Scientist: What surface does this minibinder cover on the DinB-like domain-containing protein from a Gemmatimonadaceae bacterium?

The target sequence is MELDLTQGIAVLERTPQTLRAMLSGLSDDWLRGTEDPETWSPYTVVGHLIHGERSDWIHPAFGPVTLRQLLATWVAHDLGHVAQIARVMAKQYRDAVGPWRAYLPVMDR

The 89-residue starting binder is SKVKKFLKILSEEAGDDEIADMDEDEFLASLKGKDPKTLSKYIVSYLEAIKKYAEIGNEEALDILLSYDGLSIANFVKGAYYYKTIFNN

Here is the predicted structure of the unmutated complex.
């Protein structure tokens, strides 16, 4: 897919709206649940997206970056974390789904 | 400084004279008082400025916008927008 500034901005603007829709009004079990003890909950992922980390984007060894690389990286990083949150939430029911787990690859990622 | 030049570029692109003469600490602090529409406008203006100066070939402006400090400030604005949109109803 060729980079489109207008569409990339539209995706970025929707990230927080999507996360709000996924998480708003849910109990702490959903917000703070994790895949494994030392992994991130949806709450932690949201904090990461809000605060960021400079080392995620910028390293002295990278050299010059382009607008296309910057926008594509922001979009892909956002969507990666949206997918992470969806996976973590699905895994809260890993045991509850019983034999249907065989049809749900998300439970084993 | 590159940050002051960054804010002058952003001020022009966003049509927001208030931020043109701020320093970094003043600008970052001011983000808490901005609504999501204004924060989104800063993000859009930043990206449009990069596009404009790349098309013109203004390497000095591009260096400012894509510098370590410029990218860091842009990410702070993005984070403020996410916070306000997710939590501030």
């Amino acid at each position: 897919m060729e980079l489109d500034l207008t569409q990339g901005i539209a995706v970025l603007e929707r990230t927080p709206q999507t996360l709000r829709a996924m998480l708003s009004g849910l109990s702490d079990d959903w917000l703070r649940g994790t895949e494994d003890p030392e992994t991130w909950s949806p709450y932690t992922v949201v904090g990461h997206l809000i605060h960021g980390e400079r080392s995620d984007w910028i390293h002295p060894a990278f050299g010059p970056v382009t607008l296309r690389q910057l926008l594509a990286t922001w979009v892909a990083h956002d969507l990666g974390h949206v997918a992470q949150i969806a996976r973590v939430m699905a895994k809260q029911y890993r045991d509850a789904v019983g034999p249907w787990r065989a049809y749900l690859p998300v439970m084993d990622r | 400084s590159k940050v002051k030049k960054f804010l002058k570029i952003l001020s022009e692109e966003a049509g927001d004279d208030e931020i043109a003469d701020m320093d970094e600490d003043e600008f970052l602090a001011s983000l808490k008082g901005k609504d999501p529409k204004t924060l989104s406008k800063y993000i859009v203006s930043y990206l449009e400025a990069i596009k404009k100066y790349a098309e013109i070939g203004n390497e000095e402006a591009l260096d400012i916008l894509l510098s370590y400090d410029g990218l860091s400030i842009a990410n702070f604005v993005k984070g403020a927008y996410y916070y306000k949109t997710i939590f501030n109803n």

Colleague: A mostly helical one, where the target's hydrophobic Ile9, Pro16, Ile50, Leu67, Leu70 and Trp74 mix with charged Glu13, Arg54 and Asp78. The binder covers it mainly with helices 3 and 5. All the structures and binding effects here come from computation rather than measurement.

Scientist: Is binding up, down or flat after Ile50Ser/Tyr68Pro?

Colleague: Up, in the prediction, so this becomes the working design. On binder helix 3, the smaller Ser50 still touches target Leu67. On helix 5, Pro68 keeps target Ile58 but gives up Arg54. Proline may suit the start of that helix, though either change could be responsible.

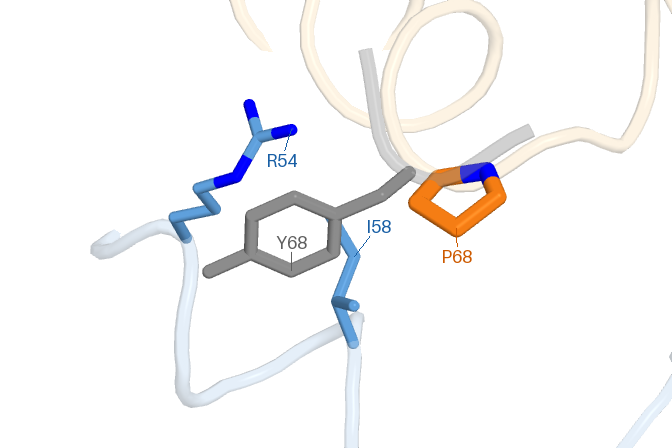
Tyr68Pro beside target Arg54 and Ile58, with the old side chain gray, the new one orange and target residues blue. Dashes in these pictures mark polar contacts in a single prediction; a bond that most other predictions lack is treated as absent in the text.

Scientist: Should the Pro68Ile/Phe87Met mutant bind worse than the working design?

Colleague: Yes, it is predicted to be far worse. Binder Pro68 rests on target Ile58, and binder Phe87 on target Val46 and Ile50. Their rigid rings may matter, but the mutant cannot be placed reliably, so its contacts are unknown.

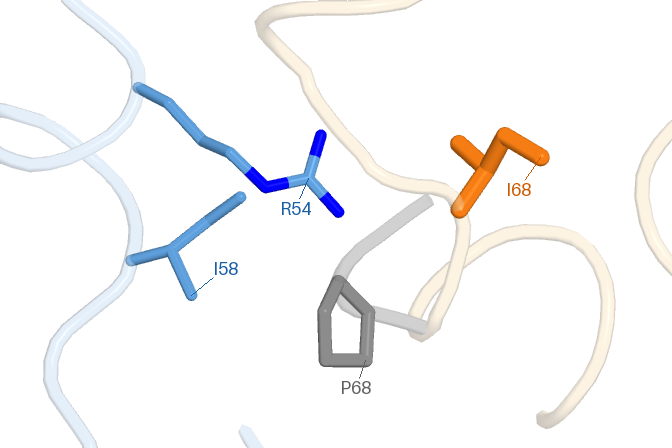
Pro68Ile laid onto the working design's pose, near target Arg54 and Ile58.

Scientist: Does Asp69Trp/Tyr81Val gain affinity?

Colleague: No, predicted affinity falls sharply, and no dependable complex emerges. Tryptophan cannot reproduce binder Asp69's salt bridge to target Arg54, and valine lacks the ring that lies against target Glu13 and Pro16. Either loss might be costly.

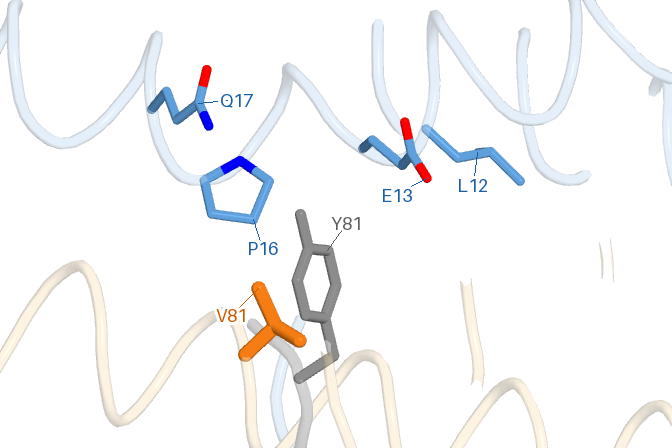
Tyr81Val beside target Glu13 and Pro16.

Scientist: Should Tyr46Ser/Leu47Met be avoided?

Colleague: Yes, computed binding drops steeply. Binder Tyr46 covers target Leu70 and Trp74, whereas serine makes no lasting contact. Binder Met47 retains target Ile9 and Trp74 but loses Leu5. Helix 3 probably buries less hydrophobic surface as a result.

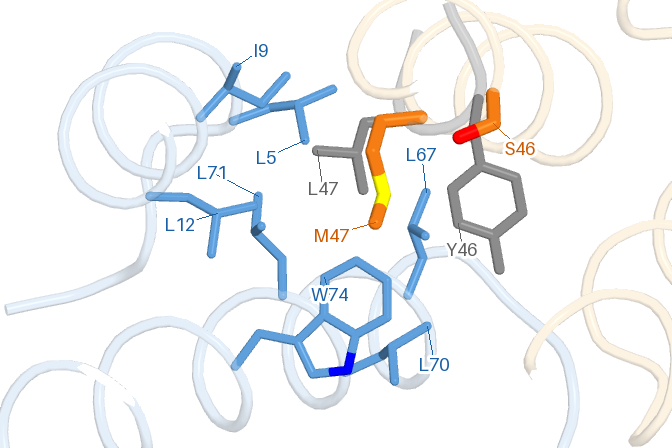
Tyr46Ser/Leu47Met among target Leu5, Ile9, Leu70 and Trp74.

Scientist: So if I introduce Ser50Leu/Pro68Tyr, does binding go down?

Colleague: Yes, a long way in the model. Leucine still meets target Leu67, while tyrosine trades packing on target Ile58 for a hydrogen bond to Arg54. This nearly reverses the first mutant, reinforcing the case for the serine and proline pair.

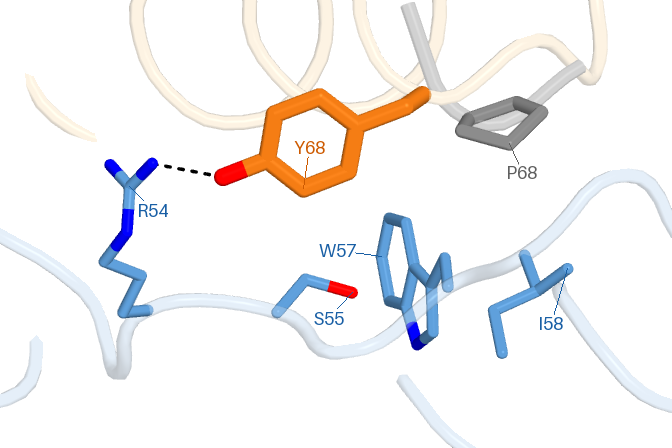
Pro68Tyr near target Arg54, Trp57 and Ile58.

Scientist: Does Leu62Ala/Tyr81Phe favor binding or disfavor it?

Colleague: It favors predicted binding, and both changes join the working design. Phenylalanine stays against target Glu13 and Pro16, without tyrosine's hydrogen bond to the Glu13 backbone. Binder position 62, in helix 4, has no persistent target contact before or after. The contacts do not explain the gain.

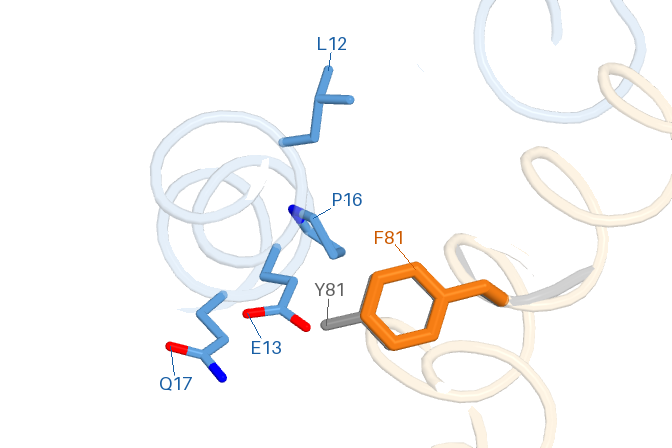
Tyr81Phe beside target Glu13 and Pro16.

Scientist: Up, down or flat after Lys51Thr/Leu66Phe?

Colleague: Far down, by the prediction. Threonine only grazes target Leu5, where lysine packs, and phenylalanine keeps target Leu67 but loses Thr66. Binder Tyr46 and Leu47 also lose target Trp74, suggesting that the disturbance spreads along helix 3.

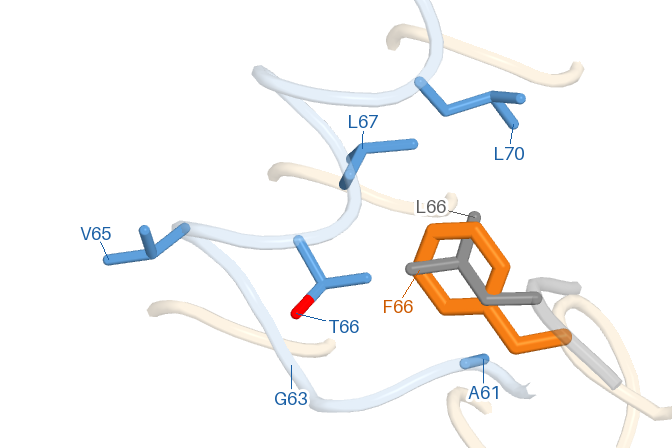
Leu66Phe near target Val65, Thr66 and Leu67.

Scientist: In deciding what to keep, should I expect Asn75Val/Phe81His to bind worse?

Colleague: Yes, the model makes it much worse. Valine touches target Gly52 and Trp57 but cannot supply asparagine's hydrogen bond to target Trp74. Histidine, more polar than phenylalanine, leaves target Glu13 and only brushes Pro16. Both losses may contribute.

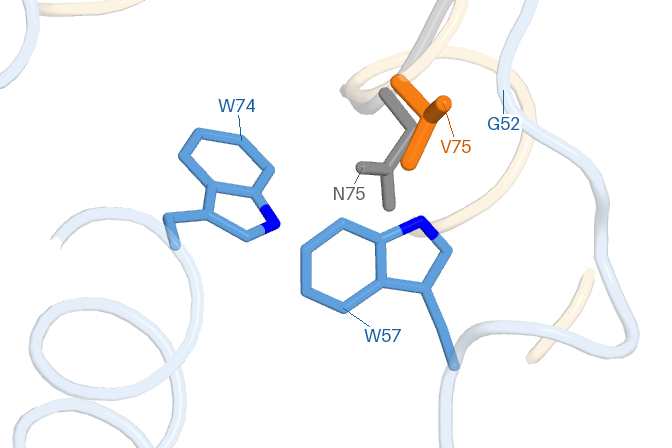
Asn75Val among target Gly52, Trp57 and Trp74.

Scientist: Is Leu47Ala/Ile86Thr a gain-of-affinity mutant?

Colleague: No, computed affinity is greatly reduced, and the binding arrangement is uncertain. Binder Leu47 normally meets target Leu5, Ile9 and Trp74, while binder Ile86 meets target Pro16 and Leu19. Smaller or more polar replacements probably cover these greasy patches poorly.

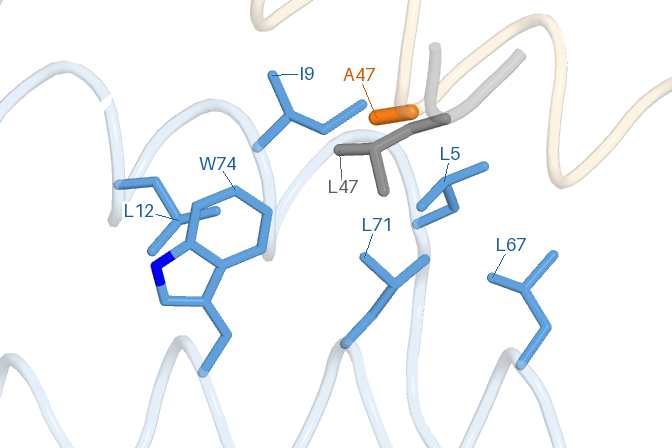
Leu47Ala among target Leu5, Ile9 and Trp74.

Scientist: Should I avoid Val44Tyr/Tyr82Trp?

Colleague: Yes, expected binding is far weaker. Binder Tyr44 keeps target Ile9. Binder Trp82 keeps the hydrogen bond to target Asp78 and adds Leu19, Leu49 and Ile50, but binder Asn75 loses target Trp74. The extra bulk may shift helix 5, offsetting the added packing.

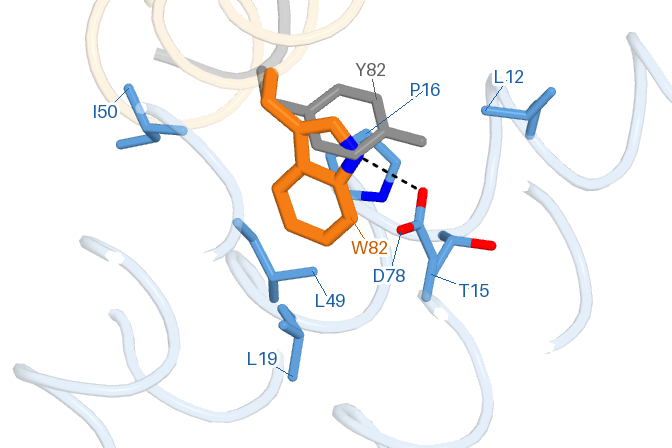
Tyr82Trp among target Pro16, Leu19, Leu49, Ile50 and Asp78.

Scientist: If I introduce Ser50Thr/Phe81Tyr, does binding drop?

Colleague: No, predicted binding holds about steady, and the working design stays. Threonine touches target Leu67 as serine does, and tyrosine restores the hydrogen bond to target Glu13's backbone. That bond seems to add little, unless the changes cancel each other.

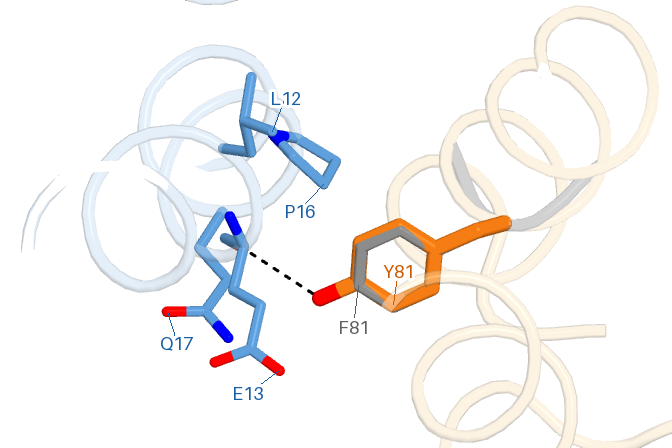
Phe81Tyr beside target Glu13 and Pro16.

Scientist: Does Tyr46Glu/Glu48Leu favor or disfavor binding?

Colleague: It strongly disfavors modelled binding, leaving no trustworthy placement. Binder Glu48 only skims target Leu5, so the likelier cause is swapping binder Tyr46's ring for a charge beside target Leu70 and Trp74.

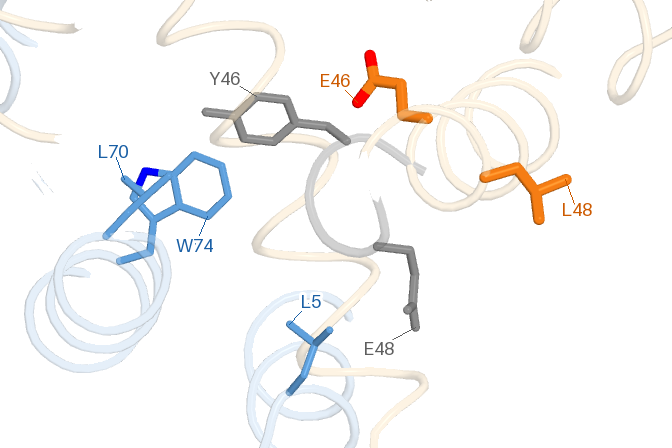
Tyr46Glu/Glu48Leu laid onto the working design's pose, near target Leu5, Leu70 and Trp74.

Scientist: And Ser50His/Ser72Glu: up, down or flat?

Colleague: Sharply down, as computed. Histidine still contacts target Leu67, and glutamate replaces serine's hydrogen bond to target Arg54 with a salt bridge. Those contacts look reasonable and leave the drop unexplained.

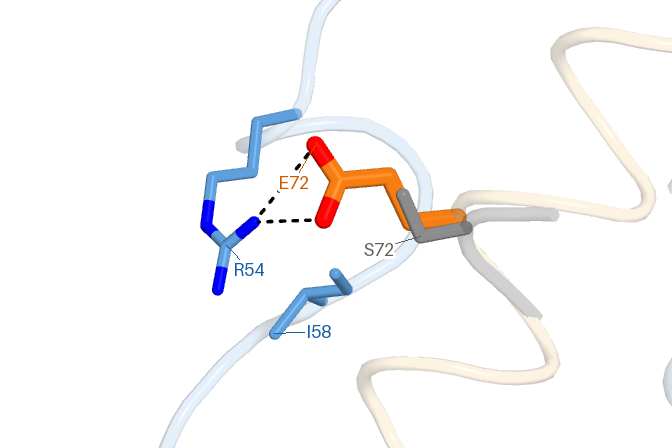
Ser72Glu near target Arg54 and Ile58.

Scientist: Should Ala74Thr/Asn89Gln bind worse than the working design?

Colleague: Yes, far worse in the prediction. Alanine sits against target Trp74, but threonine hardly touches it, and binder Tyr46 loses target Leu70 and Trp74. A branched side chain may fit badly there. At the binder's tail, glutamine also loses asparagine's hydrogen bond to target Arg20.

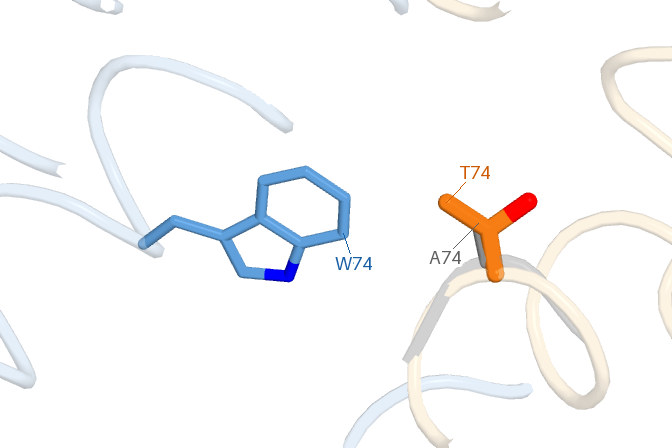
Binder Ala74Thr beside target Trp74.

Scientist: Does Ser50Thr/Leu71Lys improve affinity?

Colleague: No, predicted affinity falls heavily. Threonine keeps target Leu67, but lysine gives up target Leu70, and binder Tyr46 loses its packing too. Since Ser50Thr also appears in a neutral mutant, the charge at this hydrophobic spot is the likelier cause.

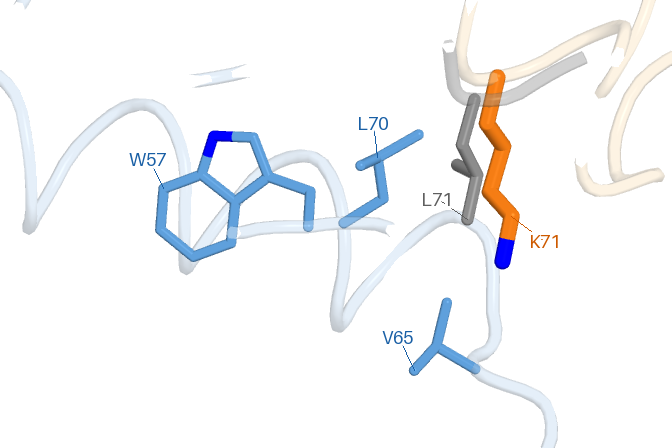
Leu71Lys near target Trp57, Val65 and Leu70.

Scientist: Is Tyr46Val/Glu48Met one to avoid?

Colleague: Yes, modelled binding drops greatly. Neither new side chain holds a target contact, and binder Leu47 and Asn75 lose target Trp74. Alongside the serine and glutamate mutants, this suggests that binder position 46 needs reach as well as hydrophobicity.

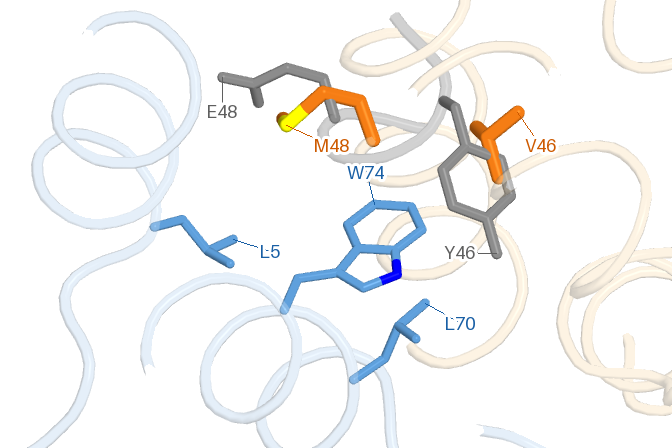
Tyr46Val/Glu48Met near target Leu5, Leu70 and Trp74.

Scientist: So with Lys78Arg/Tyr82Arg, does binding go down?

Colleague: Yes, it is predicted to drop. Both arginines form salt bridges with target Glu53 and Asp78, but binder position 82 loses target Thr15. The charge pairs may not repay the cost of drawing arginine out of water into a partly hydrophobic site.

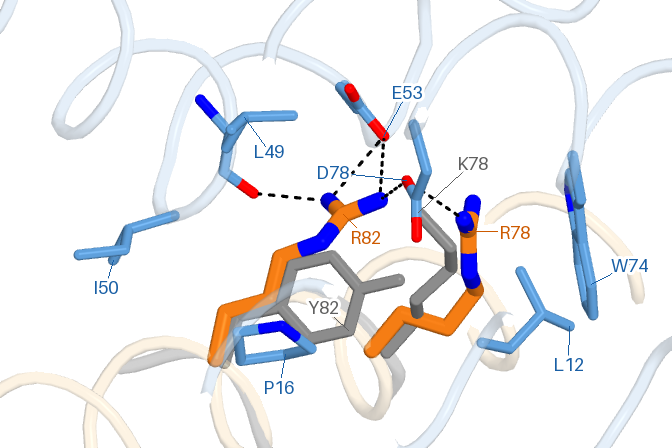
Lys78Arg/Tyr82Arg among target Pro16, Glu53, Trp74 and Asp78.

Scientist: Does Leu71Ile/Tyr83Lys favor binding or disfavor it?

Colleague: It favors computed binding, so both changes enter the working design. Isoleucine keeps target Leu70, and lysine keeps target Ile50, presumably through its hydrocarbon stem. Binder Pro68 regains target Ile58, while binder Asn75 loses packing on target Trp74. Helix 5 may settle better, but neither change can be credited alone.

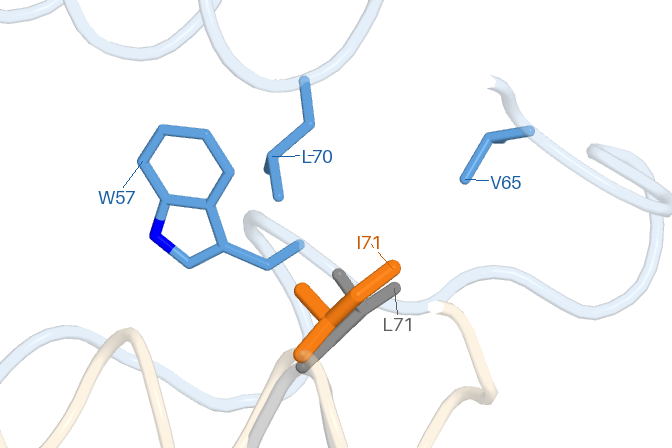
Leu71Ile near target Trp57, Val65 and Leu70.

Scientist: Is binding up, down or flat after Leu66Trp/Ser72Asn?

Colleague: Far down, in the model. Tryptophan adds target Phe62 and Gly63, but binder Ile71 loses target Leu70, perhaps through crowding. Asparagine touches target Arg54 without serine's hydrogen bond.

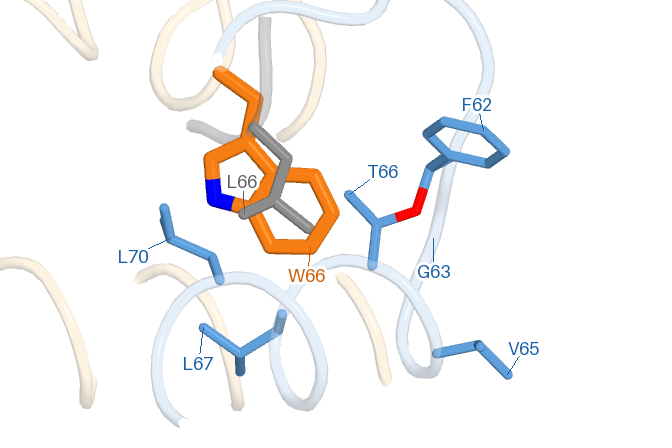
Leu66Trp among target Phe62, Gly63, Thr66 and Leu67.

Scientist: Which design comes out best overall?

Colleague: The one carrying Ile50Ser/Leu62Ala/Tyr68Pro/Leu71Ile/Tyr81Phe/Tyr83Lys. It is predicted to bind far better than the start, with a confidently modelled interface.

Its sequence is SKVKKFLKILSEEAGDDEIADMDEDEFLASLKGKDPKTLSKYIVSYLEASKKYAEIGNEEAADILLSPDGISIANFVKGAFYKKTIFNN

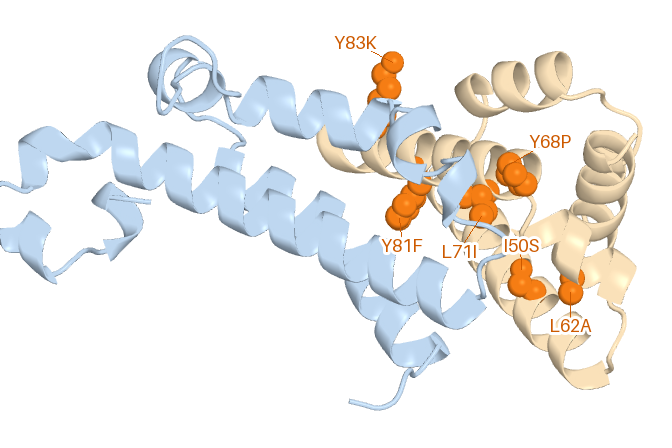
The whole final complex, with the target pale blue, the binder pale orange and side chains that differ from the start as orange spheres.

Scientist: What does this target want from a binder, then?

Colleague: The changes come in pairs, so preferences at single positions are inferences. Around target Ile9, Leu70 and Trp74, the predictions favor a fitted hydrophobic face on the binder: aromatic Tyr46, aliphatic Leu47 and Ile71, and small Ala74. Around target Pro16, they favor phenylalanine or tyrosine at binder position 81, together with Tyr82 and Ile86, while binder Phe87 covers target Val46 and Ile50.

The favored designs keep polar links from binder Asp69 and Ser72 to target Arg54, from binder Asn75 to target Trp74, and from binder Lys78 and Tyr82 to target Asp78. They also pair a small polar residue at binder position 50 with Pro68.

On the binder, the predictions argue against shrinking Tyr46 or Leu47, putting charge at 46, 71 or 82, and enlarging Leu66, Ser72, Ala74 or Tyr82, even when the replacement offers extra contacts.